# Designing a minibinder against a MazF family regulator: what each mutation does

The target is a MazF family transcriptional regulator from Bacteria, possibly one domain of the full protein.

Target sequence: MGTPAAGSVVLVPFPFSDLSQSKRRPAVVLAEAGRGDWILCQITSKAYADSRAVLLTDDDFECGSLRIESHARPAKLFTAHEGLFISEPGVLTAASLKRIRDTVVTVIQGKP

Starting minibinder: HLSEAEELRELAERIKARMERNMAALGITVEMSERNGVYTFRFYRDGRQVMKMALNREDLEELR

Predicted structure:
Amino acid sequence: MGTPAAGSVVLVPFPFSDLSQSKRRPAVVLAEAGRGDWILCQITSKAYADSRAVLLTDDDFECGSLRIESHARPAKLFTAHEGLFISEPGVLTAASLKRIRDTVVTVIQGKP
Amino acid sequence: HLSEAEELRELAERIKARMERNMAALGITVEMSERNGVYTFRFYRDGRQVMKMALNREDLEELR
């Protein structure tokens, strides 16, 4: 896997669910947090009714793909060390990254 | 008759146990702390924090 950067979509080990059919989940790298730590945003392919979700299709990728329609979840941020990143299925376009980041800002400001 | 705070802690403990099971094969352990109804989960491998998440009630309920 190459060096992570903002806009990278990476697979990380998924700590949250006994019900998962997969031990890994995609996430969008949003920003450095220092010393190899990054701020990330969860991605899901499940039907998801959160109005803040950001749709991702193949058109949102500068290279690579998730192969299925997915949603970034700007309200579901977490930090992770780059040593946990398993692979990089793709990189978002600058426009798509900006859209996700702008939505994160809206969430942080307490706006719908 | 558990209080709302006690019910949330029990939920958080169950979620922590799931996280530990999911991460065990990777050699990752999980520590949980709470402040003002927000539960922080810290994930360690080889003595180094490798992931951190802060989850409120809504987040914990979603993971139930």

All the structures here, and all the verdicts on binding, come from computation and not from experiment.

## Glu62Arg

Swapping binder Glu62 for arginine on helix 2 is predicted to be tolerated, with no real change in either direction. A mutation is carried forward only if its mutant ranks above the best design so far, so Glu62 stays. In the starting design, Glu62 forms a salt bridge with target Arg73. The new arginine sits near that same Arg73, like charge facing like, and rests against target Tyr48 instead. Binder Met53 also gains a contact with target Phe14, while binder Arg21 loses its salt bridge with target Asp18. The Tyr48 and Phe14 contacts may offset the lost charge pairing, though the contacts alone don't settle it.

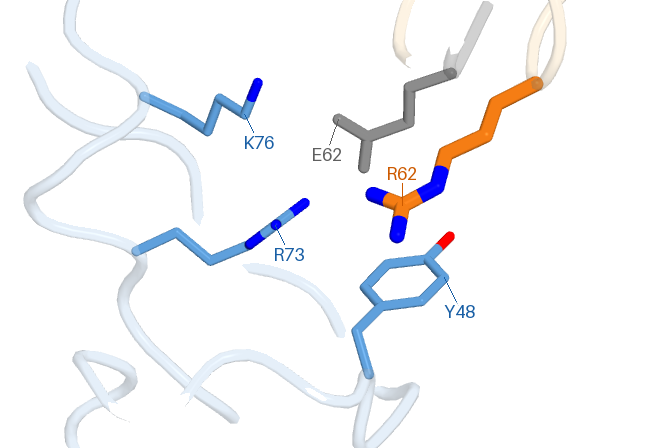
Close-up of Glu62Arg, with the old side chain in gray, the new one in orange and target residues Tyr48, Arg73 and Lys76 in blue. Throughout, dashed lines are the polar contacts of just the one model drawn; the text follows the consensus of the predictions, so the two can differ.

## Met23Arg

On helix 1, Met23Arg is predicted to be damaging. Met23 lies against target Pro13 and Pro15, a greasy contact in the middle of the helix's footprint. The model doesn't settle on a trustworthy placement for the mutant, so the arginine's own contacts are unknown. A likely reason is polarity: a charged side chain is a poor replacement for a hydrophobic one resting on two prolines.

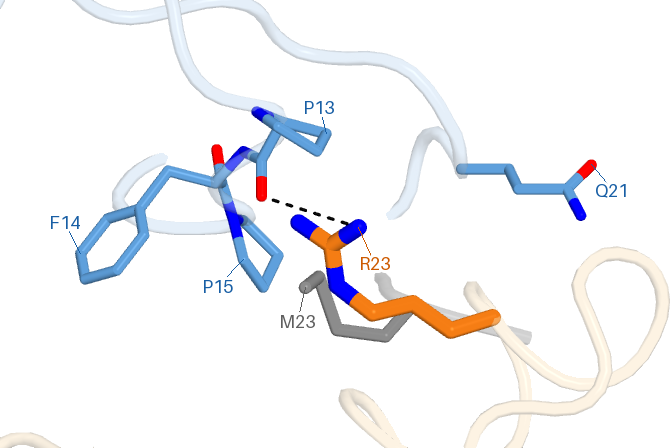
Close-up of Met23Arg, with target residues Pro13, Phe14, Pro15 and Gln21.

## Met51Ile

Met51Ile, on strand 3 of the binder, is predicted to be damaging too. Met51 covers target Ala80 and Leu84. Isoleucine is just as hydrophobic, so loss of greasiness can't be the explanation. It is shorter and stiffer than methionine, and may not fill the same space. That remains a guess, since the mutant's pose is too uncertain to read contacts from.

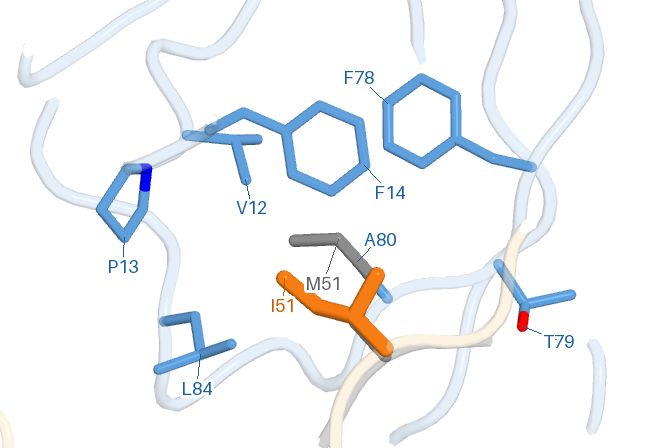
Close-up of Met51Ile, with target residues including Phe78, Thr79, Ala80 and Leu84.

## Val50Asn

Next door on strand 3, Val50Asn is predicted to be damaging. Val50 does two jobs in the best design so far: its backbone hydrogen-bonds with the backbone of target His81, and its side chain packs against His81 and Leu84. Asparagine could in principle keep the backbone pairing, but its polar side chain is probably a poor partner for Leu84. No reliable pose is available to show what actually becomes of either contact.

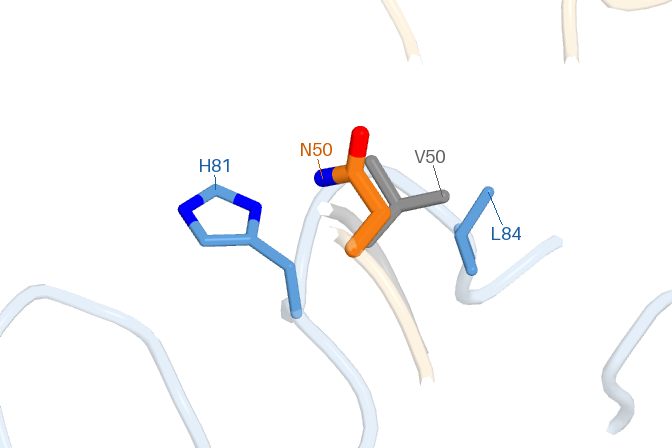
Close-up of Val50Asn, with target residues His81 and Leu84.

## Asp59Glu and Glu62Asp

This double mutant on helix 2 trades the lengths of two acids, and is predicted to be damaging. Before the change, Asp59 pairs with target Lys76 and Glu62 with target Arg73. Both positions keep their negative charge, so charge alone doesn't secure the result. The altered reach of the side chains is a plausible cause, but the model is unsure of the new pose, and the two mutations can't be judged separately.

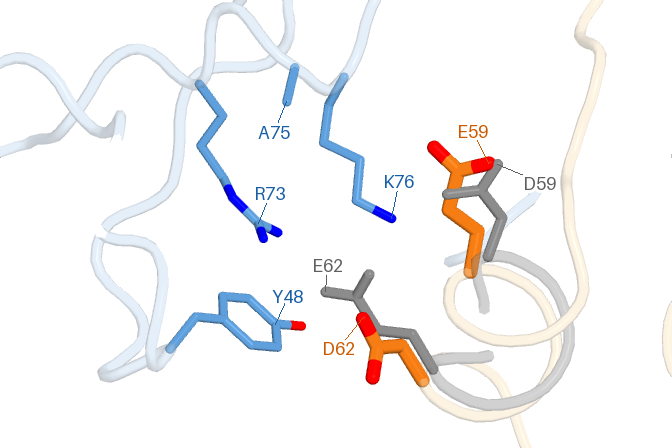
Close-up of Asp59Glu and Glu62Asp, with target residues Tyr48, Arg73, Ala75 and Lys76.

## Met23Phe and Glu62Leu

Together, Met23Phe on helix 1 and Glu62Leu on helix 2 are predicted to be damaging. The first replaces the methionine on target Pro13 and Pro15 with a bulkier, rigid aromatic ring. The second removes the acid that pairs with target Arg73. Either could be at fault: phenylalanine may be too large for the space, and leucine cannot form a salt bridge. With no dependable pose and no single mutant of either, the blame stays shared.

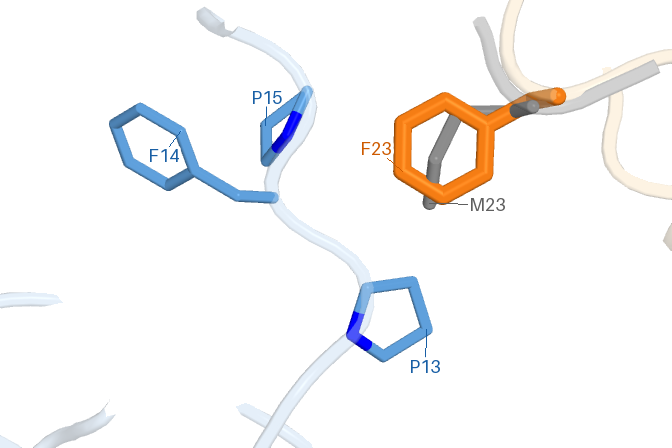
Close-up of Met23Phe, with target residues Pro13, Phe14 and Pro15.

## Met51Ala

Cutting Met51 back to alanine is predicted to be severely damaging, a larger drop than isoleucine causes at the same position. Alanine is still hydrophobic but leaves very little side chain to cover target Ala80 and Leu84. Taken with Met51Ile, this suggests that strand 3 needs bulk here as well as greasiness. The mutant's contacts can't be read with confidence.

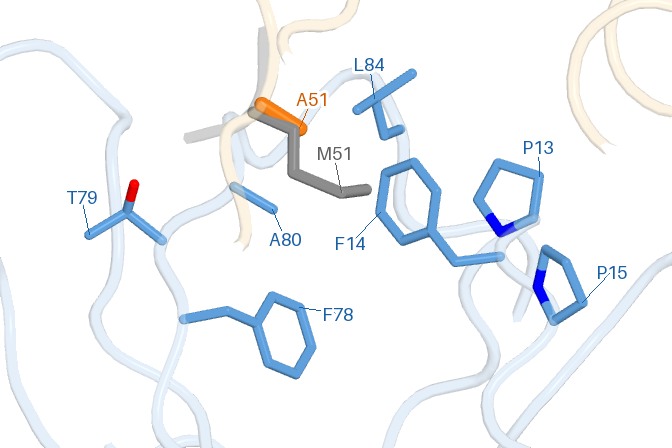
Close-up of Met51Ala, with target residues including Phe78, Thr79, Ala80 and Leu84.

## Val50Ile

Val50Ile adds a single carbon to the side chain, and is predicted to be damaging. Val50 already packs on target His81 and Leu84 while its backbone pairs with His81. Isoleucine keeps the hydrophobic character that asparagine lacks, so a different problem is likely, perhaps that there is no room for a larger side chain. The pose is too uncertain to confirm it.

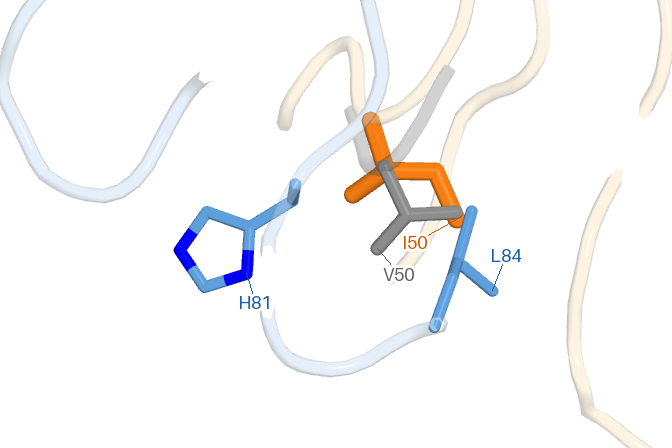
Close-up of Val50Ile, with target residues His81 and Leu84.

## Lys52Glu

Reversing the charge at position 52 of strand 3 is predicted to be tolerated, with Lys52Glu ranking about level with the best design so far, which is kept. Lys52 meets the target through its backbone, which hydrogen-bonds with the backbone of target Thr79. Glutamate preserves that bond. Since neither side chain makes a steady contact of its own, the charge probably matters little here. The salt bridge between binder Arg21 and target Asp18 disappears, apparently at little cost.

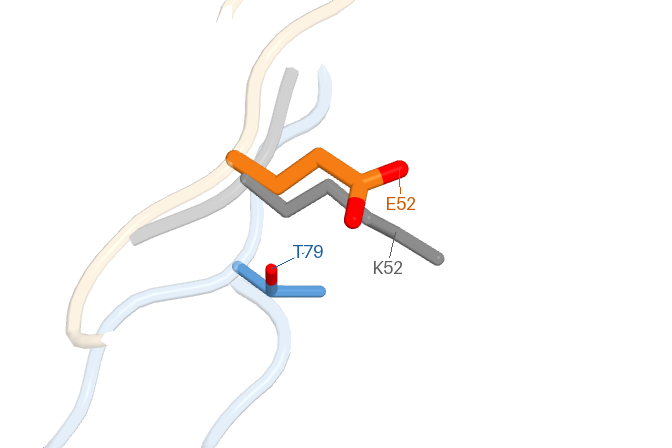
Close-up of Lys52Glu, with target residue Thr79.

## Gln49Asp and Glu62Arg

Glu62Arg returns, now joined by Gln49Asp on strand 3, and the pair is predicted to be damaging. Gln49 has no steady contact with the target, whereas Glu62 pairs with target Arg73. Because Glu62Arg alone is tolerated in this same background, the added aspartate, or its combination with the arginine, looks responsible. The contacts don't show why, as the pose is unreliable.

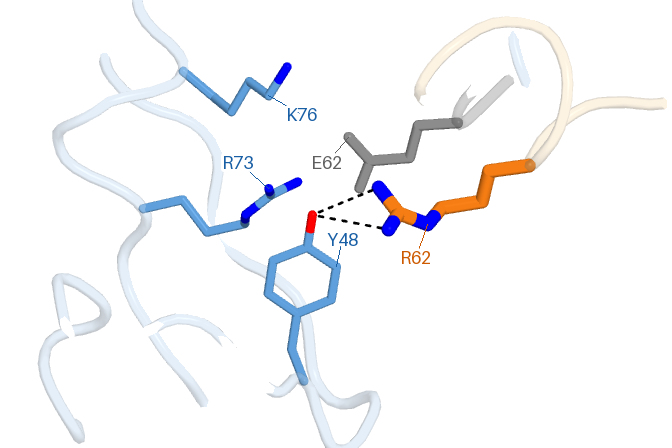
Close-up of Glu62Arg, with target residues Tyr48, Arg73 and Lys76.

## Ile15Leu

Ile15Leu, on helix 1, is predicted to be strongly advantageous, and Leu15 is carried forward. Neither the old nor the new side chain steadily touches the target, so the gain must be indirect. Elsewhere, binder Met51 picks up target Pro15 and binder Leu55 picks up target Phe16, while the Arg21 salt bridge with Asp18 is lost. The change in side-chain shape may let the binder settle slightly differently, but the contacts don't prove it.

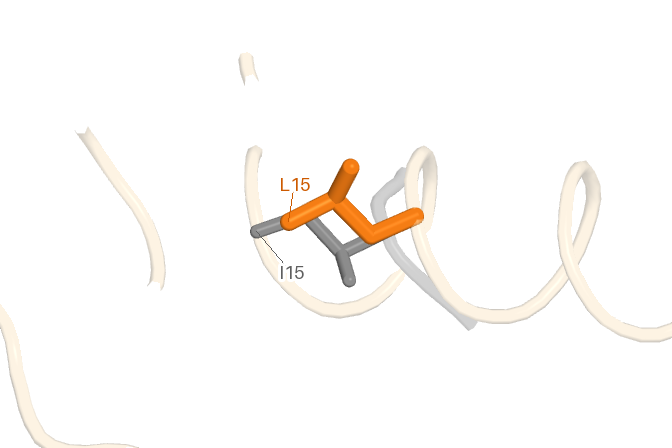
Close-up of Ile15Leu, where no target residue is close enough to be drawn.

## Leu26Met, Arg42Lys and Lys52Ser

This triple mutant is predicted to be damaging. Met26 on helix 1 still packs on target Pro13, as Leu26 does. Position 42 on strand 2 has no steady target contact before or after, and Ser52 keeps its backbone bond with Thr79. The losses lie elsewhere: binder Arg48 drops a hydrogen bond to target His81, Met51 leaves Phe78, and Glu62 loses its salt bridge with Lys76. Those losses fit the verdict, but which mutation causes them is unclear.

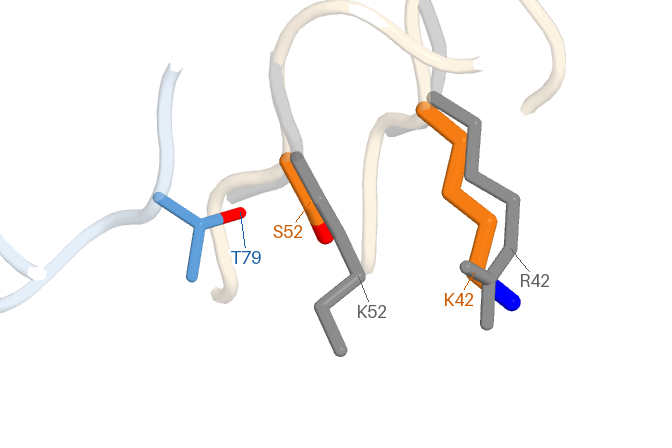
Close-up of Lys52Ser and Arg42Lys, with target residue Thr79.

## Glu62Gln

Glu62Gln is predicted to be severely damaging. In the best design so far, Glu62 forms salt bridges with both target Arg73 and target Lys76. Glutamine is close in size but uncharged, and keeps only a marginal contact with Arg73. Binder Met53 also comes away from target Pro15. Losing the negative charge between two basic residues is the likely reason, although Glu62Arg is tolerated in the starting design, where Glu62 pairs with Arg73 only.

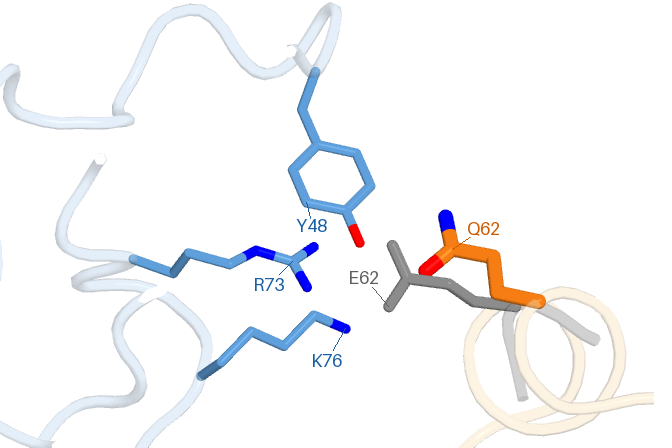
Close-up of Glu62Gln, with target residues Tyr48, Arg73 and Lys76.

## Arg18Leu

Arg18Leu, on helix 1, is predicted to be severely damaging. The Arg18 side chain hydrogen-bonds to the backbone of target Phe16 and lies along Phe16, Ser17 and Asp18. Leucine can't make that hydrogen bond, and it is shorter and uncharged beside an acidic residue. Those lost polar options probably explain the drop, though no confident pose shows where leucine ends up.

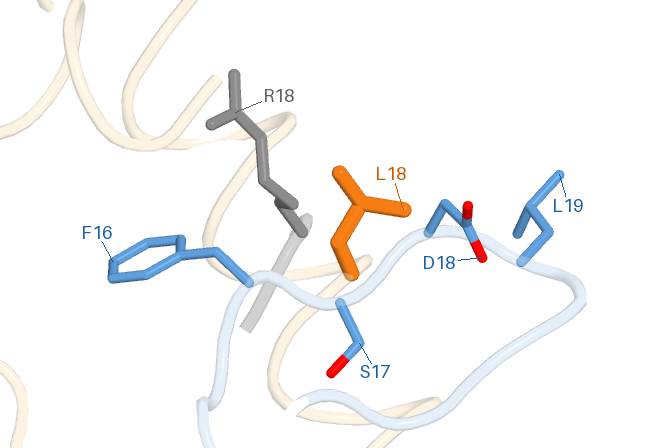
Close-up of Arg18Leu, with target residues Phe16, Ser17, Asp18 and Leu19.

## Lys52Ser, Ala54Lys and Leu63Val

Three mutations, two on strand 3 and one on helix 2, are together predicted to be advantageous, and all three are carried forward. Ser52 keeps the backbone bond with target Thr79, position 54 has no steady target contact either way, and Val63 still packs on target Phe16 as Leu63 does. Binder Leu15 now reaches Phe16, and Met53 reaches Phe14. Arg18, meanwhile, loses its contacts with Phe16 and Asp18. The gain can't be assigned to any one mutation.

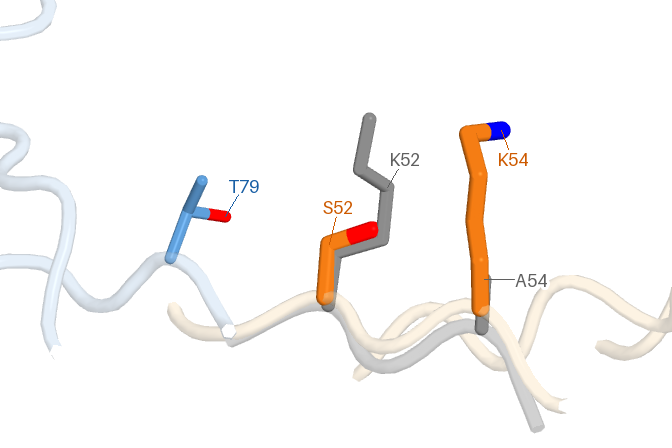
Close-up of Lys52Ser and Ala54Lys, with target residue Thr79.

## Asn22Ser and Met23Gly

On helix 1, the pair Asn22Ser and Met23Gly is predicted to be severely damaging. The Asn22 side chain hydrogen-bonds to the backbone of target Pro15, Ser17 and Gln21, and Met23 packs on Pro15. Serine and glycine are much smaller, and both are left with only glancing contacts around target Asp18, Leu19 and Ser20. Binder Leu26 also leaves Pro13. Lost side-chain size is the probable cause, but the two mutations aren't separated.

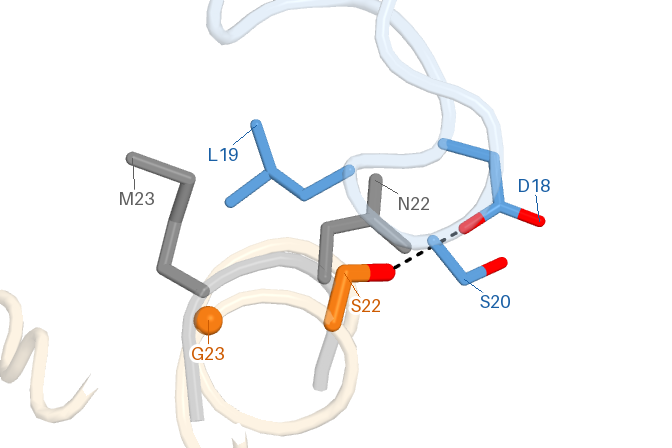
Close-up of Asn22Ser and Met23Gly, the old binder laid onto the new pose, with target residues Asp18, Leu19 and Ser20.

## Leu15Val and Ala17Glu

Leu15Val and Ala17Glu, both on helix 1, are predicted to be advantageous as a pair, and both are carried forward. Val15 packs on target Phe16, just as Leu15 does, so a smaller hydrophobic side chain suffices there. Glu17 has no steady target contact, like the alanine before it. The one recorded loss is the Asn22 hydrogen bond to the backbone of target Ser17. Nothing in the contacts explains the improvement.

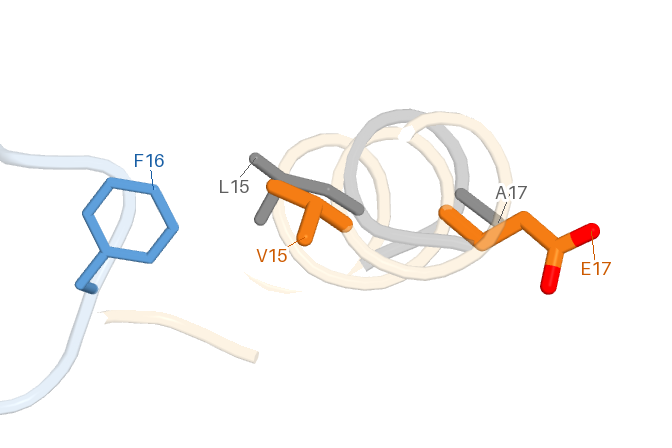
Close-up of Leu15Val and Ala17Glu, with target residue Phe16.

## Arg18Phe and Asn22Lys

This double mutant on helix 1 is predicted to be severely damaging. Phe18 moves from target Phe16 to Pro15, and Lys22 gives up the hydrogen bond to the Pro15 backbone, touching target Ser22 instead. Around them, binder Val15 loses Phe16, Met23 loses Pro13 and Met53 loses Pro15. The lysine also brings positive charge to a spot where Asn22 packs beside target Lys23, which may contribute. The shares of the two mutations remain unknown.

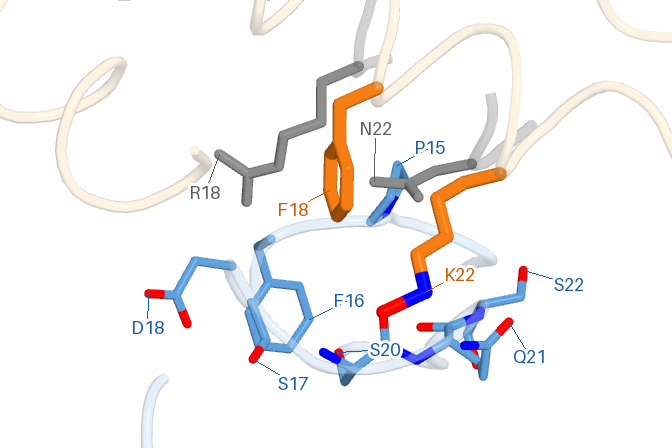
Close-up of Asn22Lys and Arg18Phe, with target residues including Pro15, Phe16, Ser17 and Ser22.

## The best design overall

The best design overall is the Leu15Val and Ala17Glu mutant. Relative to the start it carries Val15, Glu17, Ser52, Lys54 and Val63, and its predicted improvement is large.

Final sequence: HLSEAEELRELAERVKERMERNMAALGITVEMSERNGVYTFRFYRDGRQVMSMKLNREDLEEVR

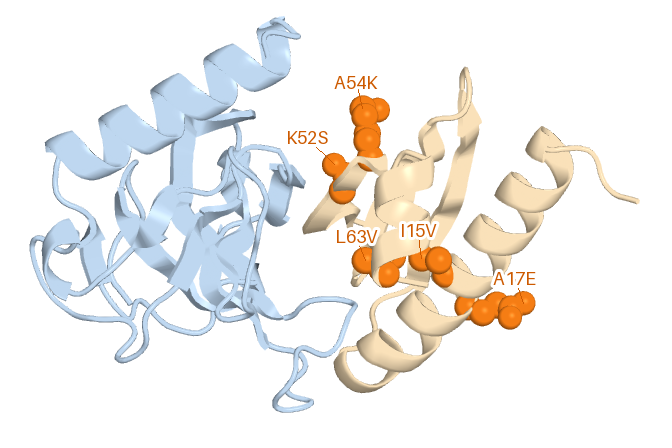
The whole final complex, target in pale blue and binder in pale orange, with the side chains that differ from the start as orange spheres.

## What this target wants from a binder

The predictions favor a helix 1 that lays hydrophobic side chains over target Pro13 to Phe16 and anchors them with polar ones. Met23 is best left alone, since arginine is damaging there and phenylalanine and glycine appear only in losing pairs. Arg18 should stay, as leucine is severely damaging and phenylalanine fails in company. Asn22 looks valuable for its hydrogen bond to the target backbone, though both of its replacements were tested alongside other mutations. Position 15 favors a modest hydrophobic residue, with leucine better than isoleucine and valine doing well alongside Glu17.

On strand 3, the predictions favor valine at 50, neither polar nor larger, and a long, flexible methionine at 51. Position 52 works through its backbone, so its side chain is freer to vary.

On helix 2, acids at 59 and 62 suit target Lys76 and Arg73. Avoid neutral glutamine at 62, and be wary of trading the two acids' lengths. Position 63 accepts valine against Phe16, at least in the combination tested.